# Reshaping a minibinder against a cell wall galactomannoprotein

The target was a cell wall galactomannoprotein from the fungus Asterophora parasitica, and the sequence used may represent just one domain.

Target sequence: MRFSSVFVLASLVVSSFASTAADVKAAIAIIDANLNGLANAVSTLPLVGGTLSQVLAIHTNAGPLIAASNKGAADAVNVSPKPLSVVDGRVILDSVQALESNIYHTLDDIADRSNIFSGFHVPAIPALIKQDLVNWNTATLALGAGLIGSVPADLLGNVTAFTTRTAANFGAAIAAFP

Starting binder, 63 residues: NNSGLSPEEQAARQAMLQAMIPILVKMLDKVEELRKAAGNKSEELSRIQKRLLKMLNDVIKKL

The two are predicted to dock like this:
């Protein structure tokens, strides 16, 4: 039937634009890789005697991490089917929970260095780094919200807890900046 | 603000500003090396350094 062919094509087009559970997991792996890049840039900046290059490497590494986090958020928002199966939801939840310690250590390390960023005779640097933290926070909370909208009820508490803990840690790090 | 620019023009402006940062930092690194080699006595190198720091600050403020 001609109507049946049109409905099949429309369904295929919608499916072609949706993400899968595997896409979300892959996006989280890319977040992990870029988080390691930022963490390394931050750890390279000493607490005393750092260079302008080392400080701006933090900004340079924050960009790809923010972009990867926004891509992961978009994949989580667009994932199909919804709700995810408990198995697929668990895999994805485990993937974001595996990031948590590195996120929090990186945020703490940036906050520990917050007084350094004003020491380079470039007054705009502290605001630049603060804006990177704000943008990273926004992207990560958007990922949390996308997962909240996609996981089965069994996992909703865990994703909400991840989002709440992450928001608190971003808030603490951002508060270290004027 | 970017309200008068098309999305393509806004993206190009941001890309140019971001690309200027590593260039200015490399120039500042070189100027500092030269200042140290001159025992921090070169007024010309000091003026160049101050100008580059101001340029970097102006670029960052426009992001």
């Amino acid at each position: 039937m001609r109507f049946s062919s049109v409905f099949v094509l429309a369904s295929l087009v919608v499916s072609s634009f949706a993400s899968t559970a595997a896409d979300v997991k892959a996006a989280i792996a890319i977040i992990d890789a870029n988080l390691n890049g930022l963490a390394n840039a931050v750890s390279t900046l000493p607490l005393v005697g750092g260079t302008l290059s080392q400080v701006l490497a933090i900004h340079t590494n924050a960009g790809p991490l923010i972009a990867a986090s926004n891509k992961g958020a978009a994949d989580a928002v667009n994932v199909s089917p919804k709700p995810l199966s408990v198995v697929d939801g668990r895999v994805i939840l485990d993937s974001v929970q595996a990031l948590e310690s590195n996120i929090y250590h990186t945020l703490d390390d940036i906050a520990d260095r917050s007084n350094i960023f004003s020491g380079f005779h470039v007054p705009a640097i502290p605001a630049l780094i603060k804006q990177d933290l704000v943008n990273w926070n926004t992207a990560t909370l958007a990922l949390g919200a996308g997962l909240i909208g996609s996981v089965p009820a069994d996992l909703l508490g865990n994703v909400t807890a991840f989002t709440t803990r992450t928001a608190a840690n971003f808030g603490a790090a951002i508060a270290a900046f004027p | 603000n970017n309200s008068g620019l098309s999305p393509e023009e806004q993206a190009a402006r941001q890309a140019m500003l971001q690309a200027m940062i590593p260039i200015l930092v490399k120039m500042l690194d070189k100027v500092e090396e030269l200042r140290k080699a001159a025992g921090n006595k070169s007024e010309e190198l000091s003026r160049i350094q101050k100008r580059l720091l101001k340029m970097l600050n102006d670029v960052i403020k426009k992001l």

The target's site had two largely hydrophobic parts. One was a helical stretch bearing Leu52, Ser53, Leu56 and His59, preceded by Thr51 in a loop. The other ran from Phe120 through a loop (His121, Val122, Pro123) into a helix bearing Ala124, Ile125 and Leu128. The binder met them with two helices.

All structures and effects on binding described here came from computation, not experiment. Each mutant was made from, and compared with, the best design so far.

## N57L

N57L, in the binder's second helix, was predicted to be severely damaging. Asn57 had rested against the target's Val122 and Pro123 and hydrogen-bonded to the backbone of Ala124. With leucine, no reliable complex emerged. Leucine is similar in size but has no polar group, so the lost hydrogen bond was the likely cause.

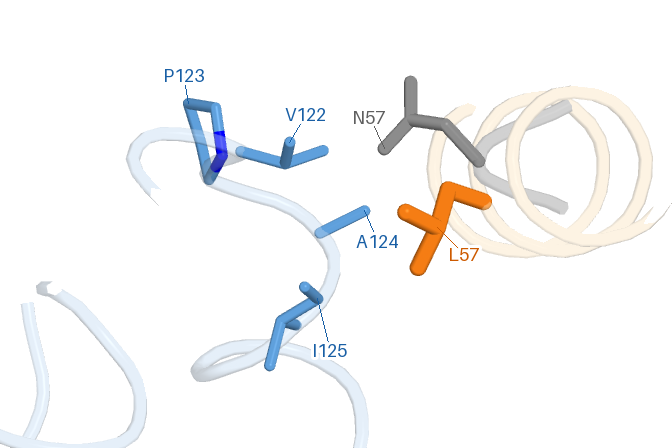
N57L beside the target's Val122, Pro123, Ala124 and Ile125, with the old side chain gray, the new one orange and target residues blue. In every panel, a dashed line is a polar contact in that particular model; the description keeps to bonds found in a majority of the models.

## D29L and L53Y

Predicted binding was reduced by D29L with L53Y. At binder position 29, in the first helix, both side chains only grazed the target's Ser53. In the second helix, Tyr53 leaned on the target's His121 and Val122, which leucine had merely brushed. However, the binder's Gln18 lost its hydrogen bond to the target's His59, and packing against the target's Ser53 and Leu56 loosened. The bulkier ring may have shifted the binder, although neither replacement was tested alone.

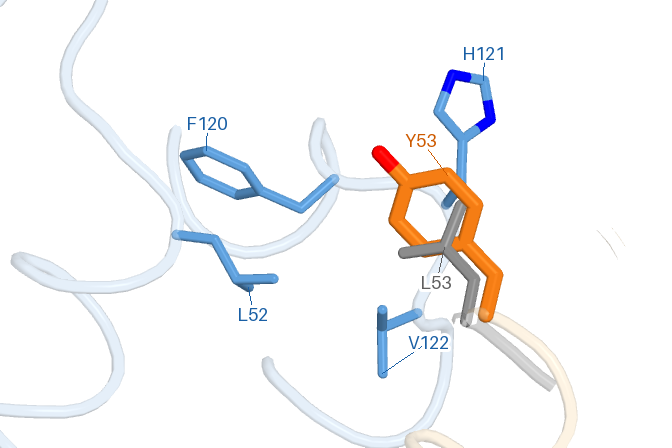
L53Y with the target's Leu52, Phe120, His121 and Val122.

## Q18D

Q18D left predicted binding essentially unchanged and was not kept. The shorter, charged aspartate in the first helix still hydrogen-bonded to the target's His59, apparently doing the same job as glutamine.

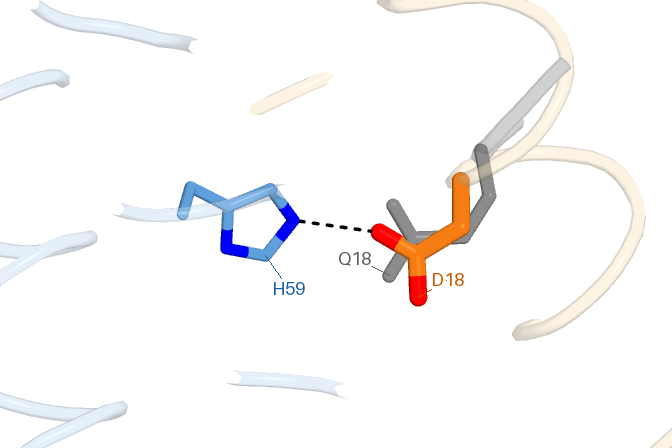
Q18D next to the target's His59.

## Q18E and L28I

Together, Q18E and L28I were expected to enhance affinity. Glu18 kept the hydrogen bond to the target's His59 and also lay against that residue, while Ile28 contacted the target's Leu52 as leucine had. Glutamate combines aspartate's charge with glutamine's reach, which may suit the histidine, but the isoleucine could also have contributed. Both were carried forward.

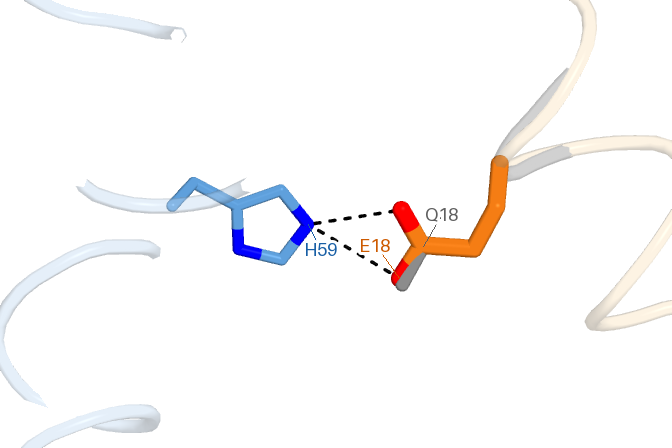
Q18E and the target's His59, with the old binder laid onto the new pose.

## E8L and I28K

The predicted effect of E8L with I28K was strongly negative. The binder's Glu8 had made no lasting target contact, whereas Ile28 had covered the target's Leu52. The mutant could not be docked with confidence. Placing a charge against that leucine seemed the likelier problem of the two.

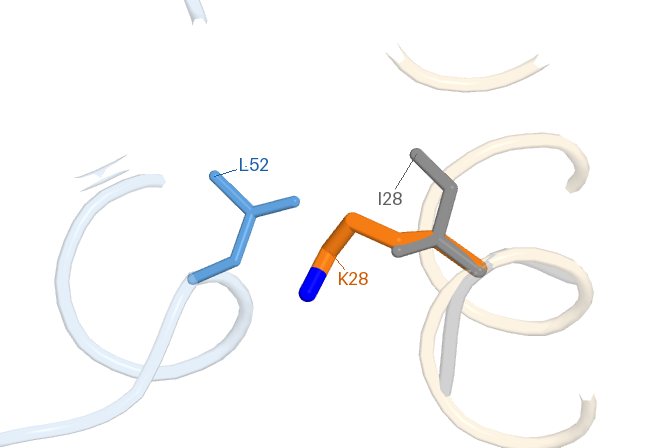
I28K near the target's Leu52, with the mutant laid onto the earlier design's pose.

## L53M and I60P

L53M with I60P sharply reduced predicted binding. The binder's Leu53 had only skimmed the site, but Ile60 had fitted against the target's Ala124 and Leu128. No dependable binding mode remained. Proline lacks the backbone NH needed within a helix, so it plausibly distorted the second helix as well as removing that packing.

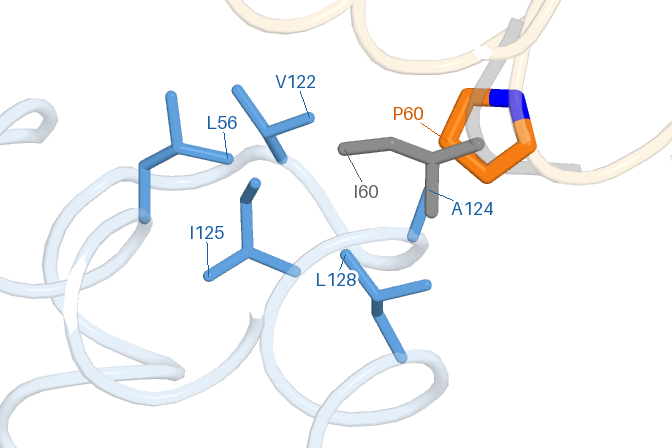
I60P with the target's Leu56, Val122, Ala124, Ile125 and Leu128.

## P7W and L63W

P7W and L63W were jointly expected to reduce affinity greatly. Binder position 7 stayed clear of the target. At the binder's C-terminus, Trp63 pressed against the target's His59 and Leu128, which leucine had hardly reached, and the binder's Asp29 gained a hydrogen bond to the target's Ser53. But Glu18 lost its hold on His59, and the two chains' Leu56 residues parted. The tryptophan probably displaced more valuable contacts than it made.

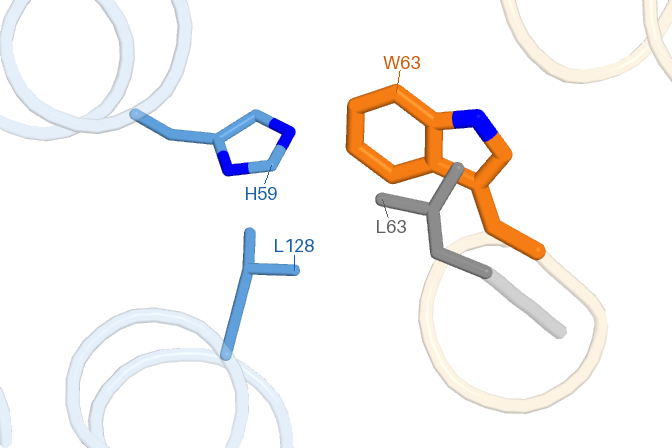
L63W beside the target's His59 and Leu128.

## S6P and E9W

S6P with E9W was predicted to be tolerated, with no real gain, and was dropped. Neither position, near the binder's N-terminus, engaged the target steadily before or after.

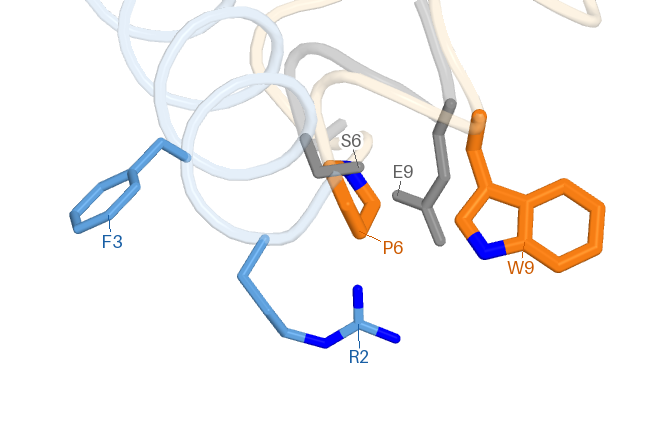
S6P and E9W, shown with the target's Arg2 and Phe3.

## I21M and V25A

Predicted binding improved with I21M and V25A, both in the first helix. Met21 retained isoleucine's contact with the target's Leu56 and extended to His59. Valine at binder position 25 had touched the target's Leu52 and Ser53, whereas alanine sat against Leu52 and Leu56. The binder's Asp29 also settled onto the target's Thr51 and Leu52, gaining a hydrogen bond to the Leu52 backbone.

A smaller residue beside a longer, flexible one may have let the helix seat more snugly, though their contributions could not be separated. This mutant became the best design so far.

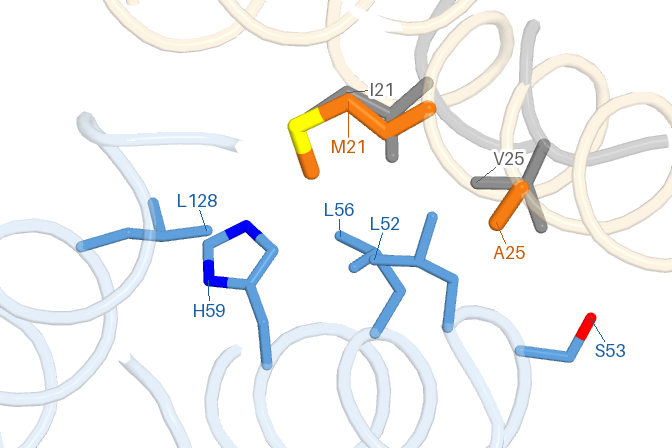
V25A and I21M with the target's Leu52, Ser53, Leu56, His59 and Leu128.

## N57R and I60V

The pair N57R and I60V had a negative predicted effect. Arg57 stayed against the target's Val122 and Pro123, but hydrogen-bonded to the backbone of His121 instead of Ala124. Val60 kept isoleucine's partners and added the target's Val122. The binder's Leu63 gained contact with the target's Leu128, while Ala25 lost the target's Leu56. As with N57L, giving up the Ala124 bond may have mattered, but here the valine could share the blame.

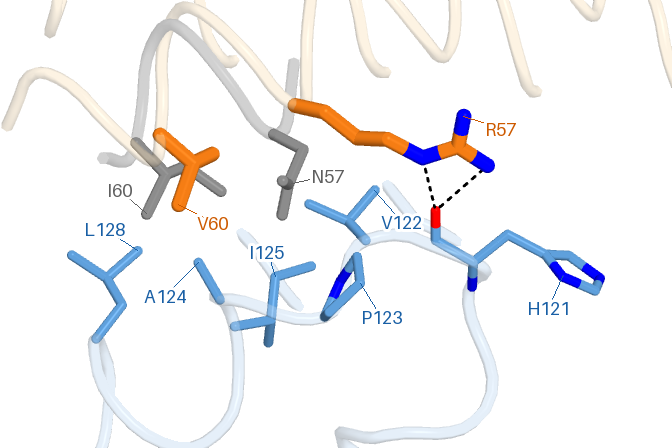
I60V and N57R with the target's His121 to Ile125 and Leu128.

## L53T and I60M

A large drop in affinity was predicted for L53T with I60M. Thr53 added the target's Val122 to leucine's contact with His121, and Met60 reached beyond the target's Ala124 and Leu128 to Leu56 and Ile125. Meanwhile, the binder's Met21 lost the target's His59. These contacts hardly explained so large a drop, though threonine's poor helix propensity or crowding by methionine might have contributed.

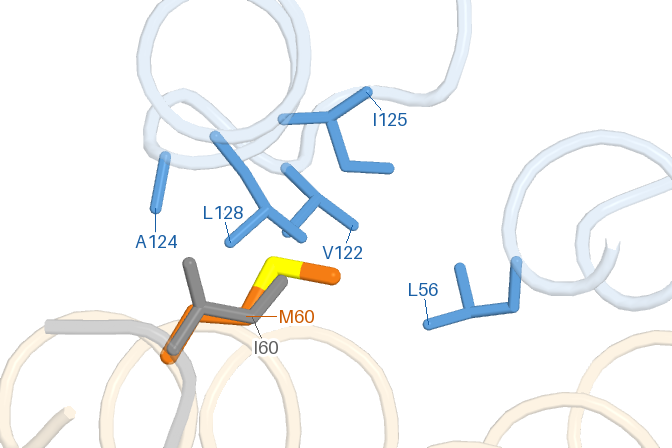
I60M among the target's Leu56, Val122, Ala124, Ile125 and Leu128.

## D29N and L53F

D29N with L53F was predicted to be damaging. The binder's Asp29 had nestled against the target's Thr51 and Leu52, hydrogen-bonding to the backbone of Leu52 and Ser53 and to the Ser53 side chain. Asn29 held none of this. Phe53 touched the target's Val122 as well as His121, but Ala25 slipped off the target's Leu56.

A carboxylate suits the exposed backbone NH groups at the start of a helix, which could explain asparagine's lost contacts. The aromatic ring, like tyrosine earlier, may also have disturbed the fit.

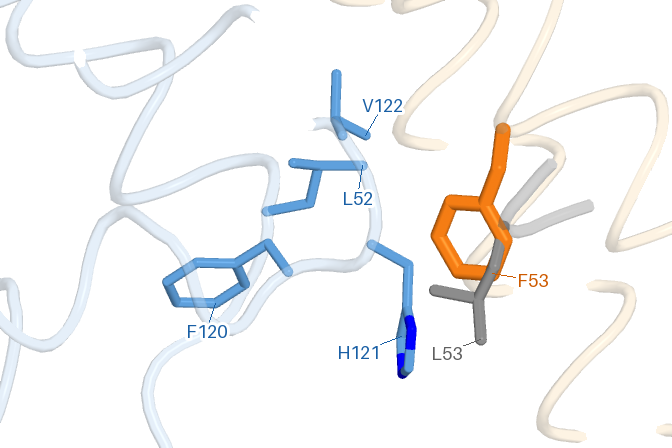
L53F with the target's Leu52, Phe120, His121 and Val122.

## L56E and L63A

Combining L56E with L63A was expected to weaken binding drastically. The binder's Leu56 had bridged the two parts of the site through the target's Leu52 and Val122, while Leu63 was peripheral. The mutant gave no trustworthy complex, most likely because burying a carboxylate among hydrophobic side chains is costly.

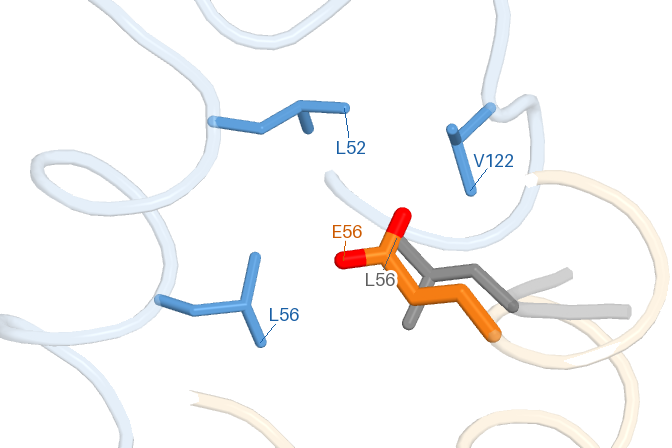
L56E near the target's Leu52, Leu56 and Val122, with the mutant laid onto the earlier design's pose.

## I23K

I23K was predicted to be advantageous and was carried forward. Neither side chain at this first-helix position made steady contact with the target, so contacts did not explain the gain. Lysine may simply suit an exposed position better than isoleucine.

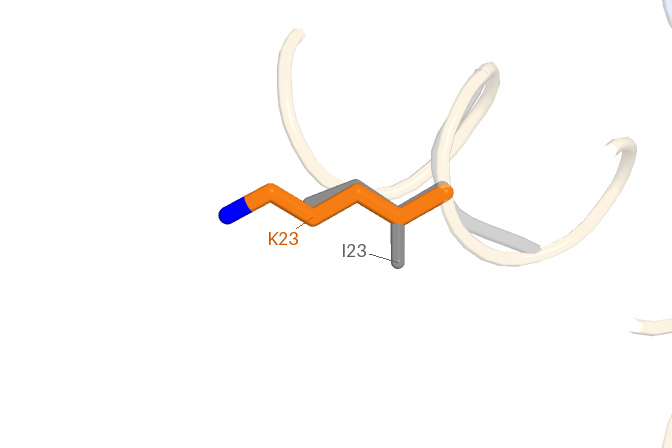
I23K, with no target residue close enough to be drawn.

## A38L and K50A

With A38L and K50A, predicted binding was about the same, and neither was retained. These binder positions, one in each helix, had no persistent target partner in either design.

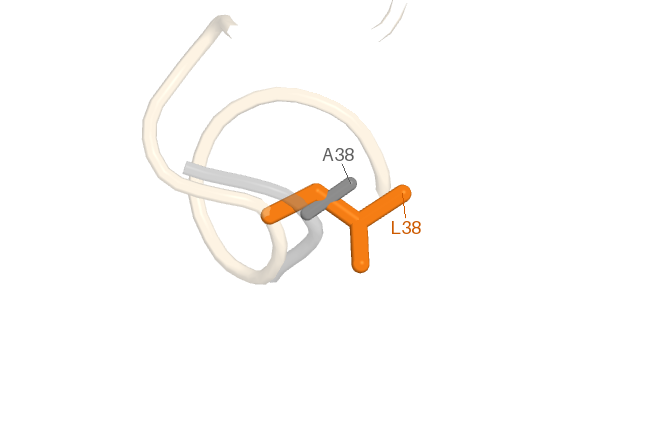
A38L, with no target residue near enough to show.

## A25Y and K26T

A25Y with K26T had a strongly negative predicted effect. Tyr25 kept alanine's contacts and added the target's Ser53, while Thr26 lost lysine's faint contact with that serine. The binder's Asp29 lost its packing on the target's Leu52 and its hydrogen bonds to the Leu52 and Ser53 backbone. The large ring probably wedged the helices apart, consistent with the earlier gain when alanine arrived alongside Met21.

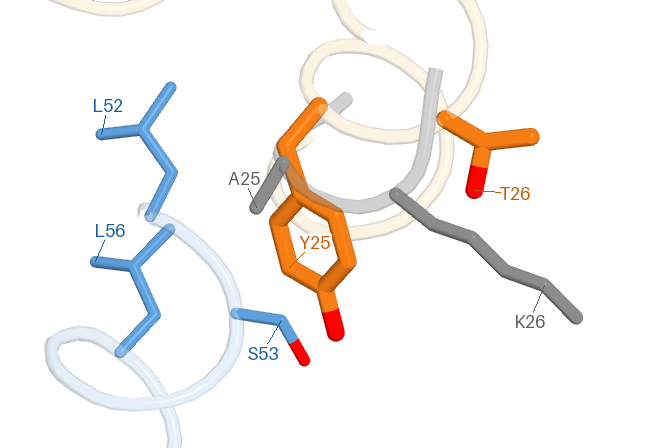
A25Y and K26T with the target's Leu52, Ser53 and Leu56.

## R13K

R13K made no appreciable difference to predicted binding and was not adopted. It preserved the positive charge at a first-helix position where neither residue steadily touched the target.

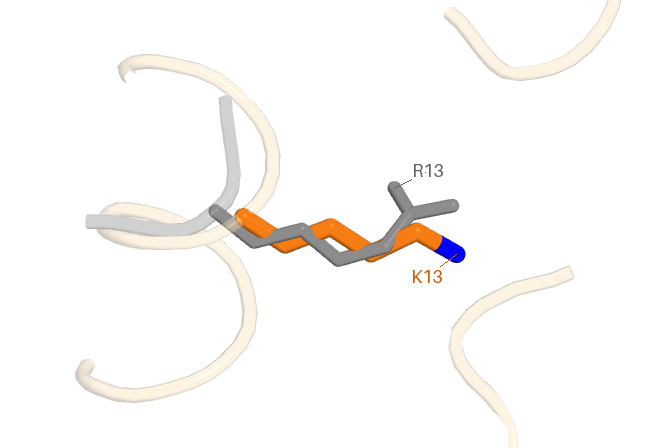
R13K, with no target residue within drawing range.

## What this target wants from a binder

The best design overall carried Q18E, I21M, I23K, V25A and L28I. Its interface was modelled with confidence, and its predicted binding was far better than the starting binder's.

Final sequence: NNSGLSPEEQAARQAMLEAMMPKLAKMIDKVEELRKAAGNKSEELSRIQKRLLKMLNDVIKKL

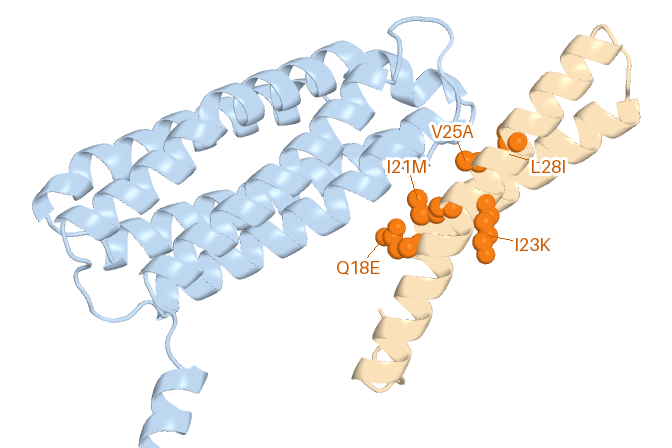
The final complex, with the target pale blue, the binder pale orange and side chains that differ from the start as orange spheres.

The predictions favored a closely fitted hydrophobic center. On the binder, that meant flexible Met21, small Ala25 and aliphatic Ile28 against the target's Leu52 to His59 helix, Leu56 bridging to the target's Val122, and Ile60 against the target's Ala124 and Leu128. Leucine remained preferred at binder position 53, beside the target's His121.

Around that center, they favored specific polar partners: Glu18 for the target's His59, Asp29 for its Leu52 and Ser53 backbone, and Asn57 for its Ala124 backbone. Away from the interface, Lys23 also helped.

They disfavored charge at binder positions 28 and 56, proline at 60, leucine at 57, and aromatic bulk at 25, 53 and 63. Except for N57L, these warnings rested on paired replacements, so individual blame remained an inference. Across the series, extra contact at one position often came at the expense of the fit elsewhere.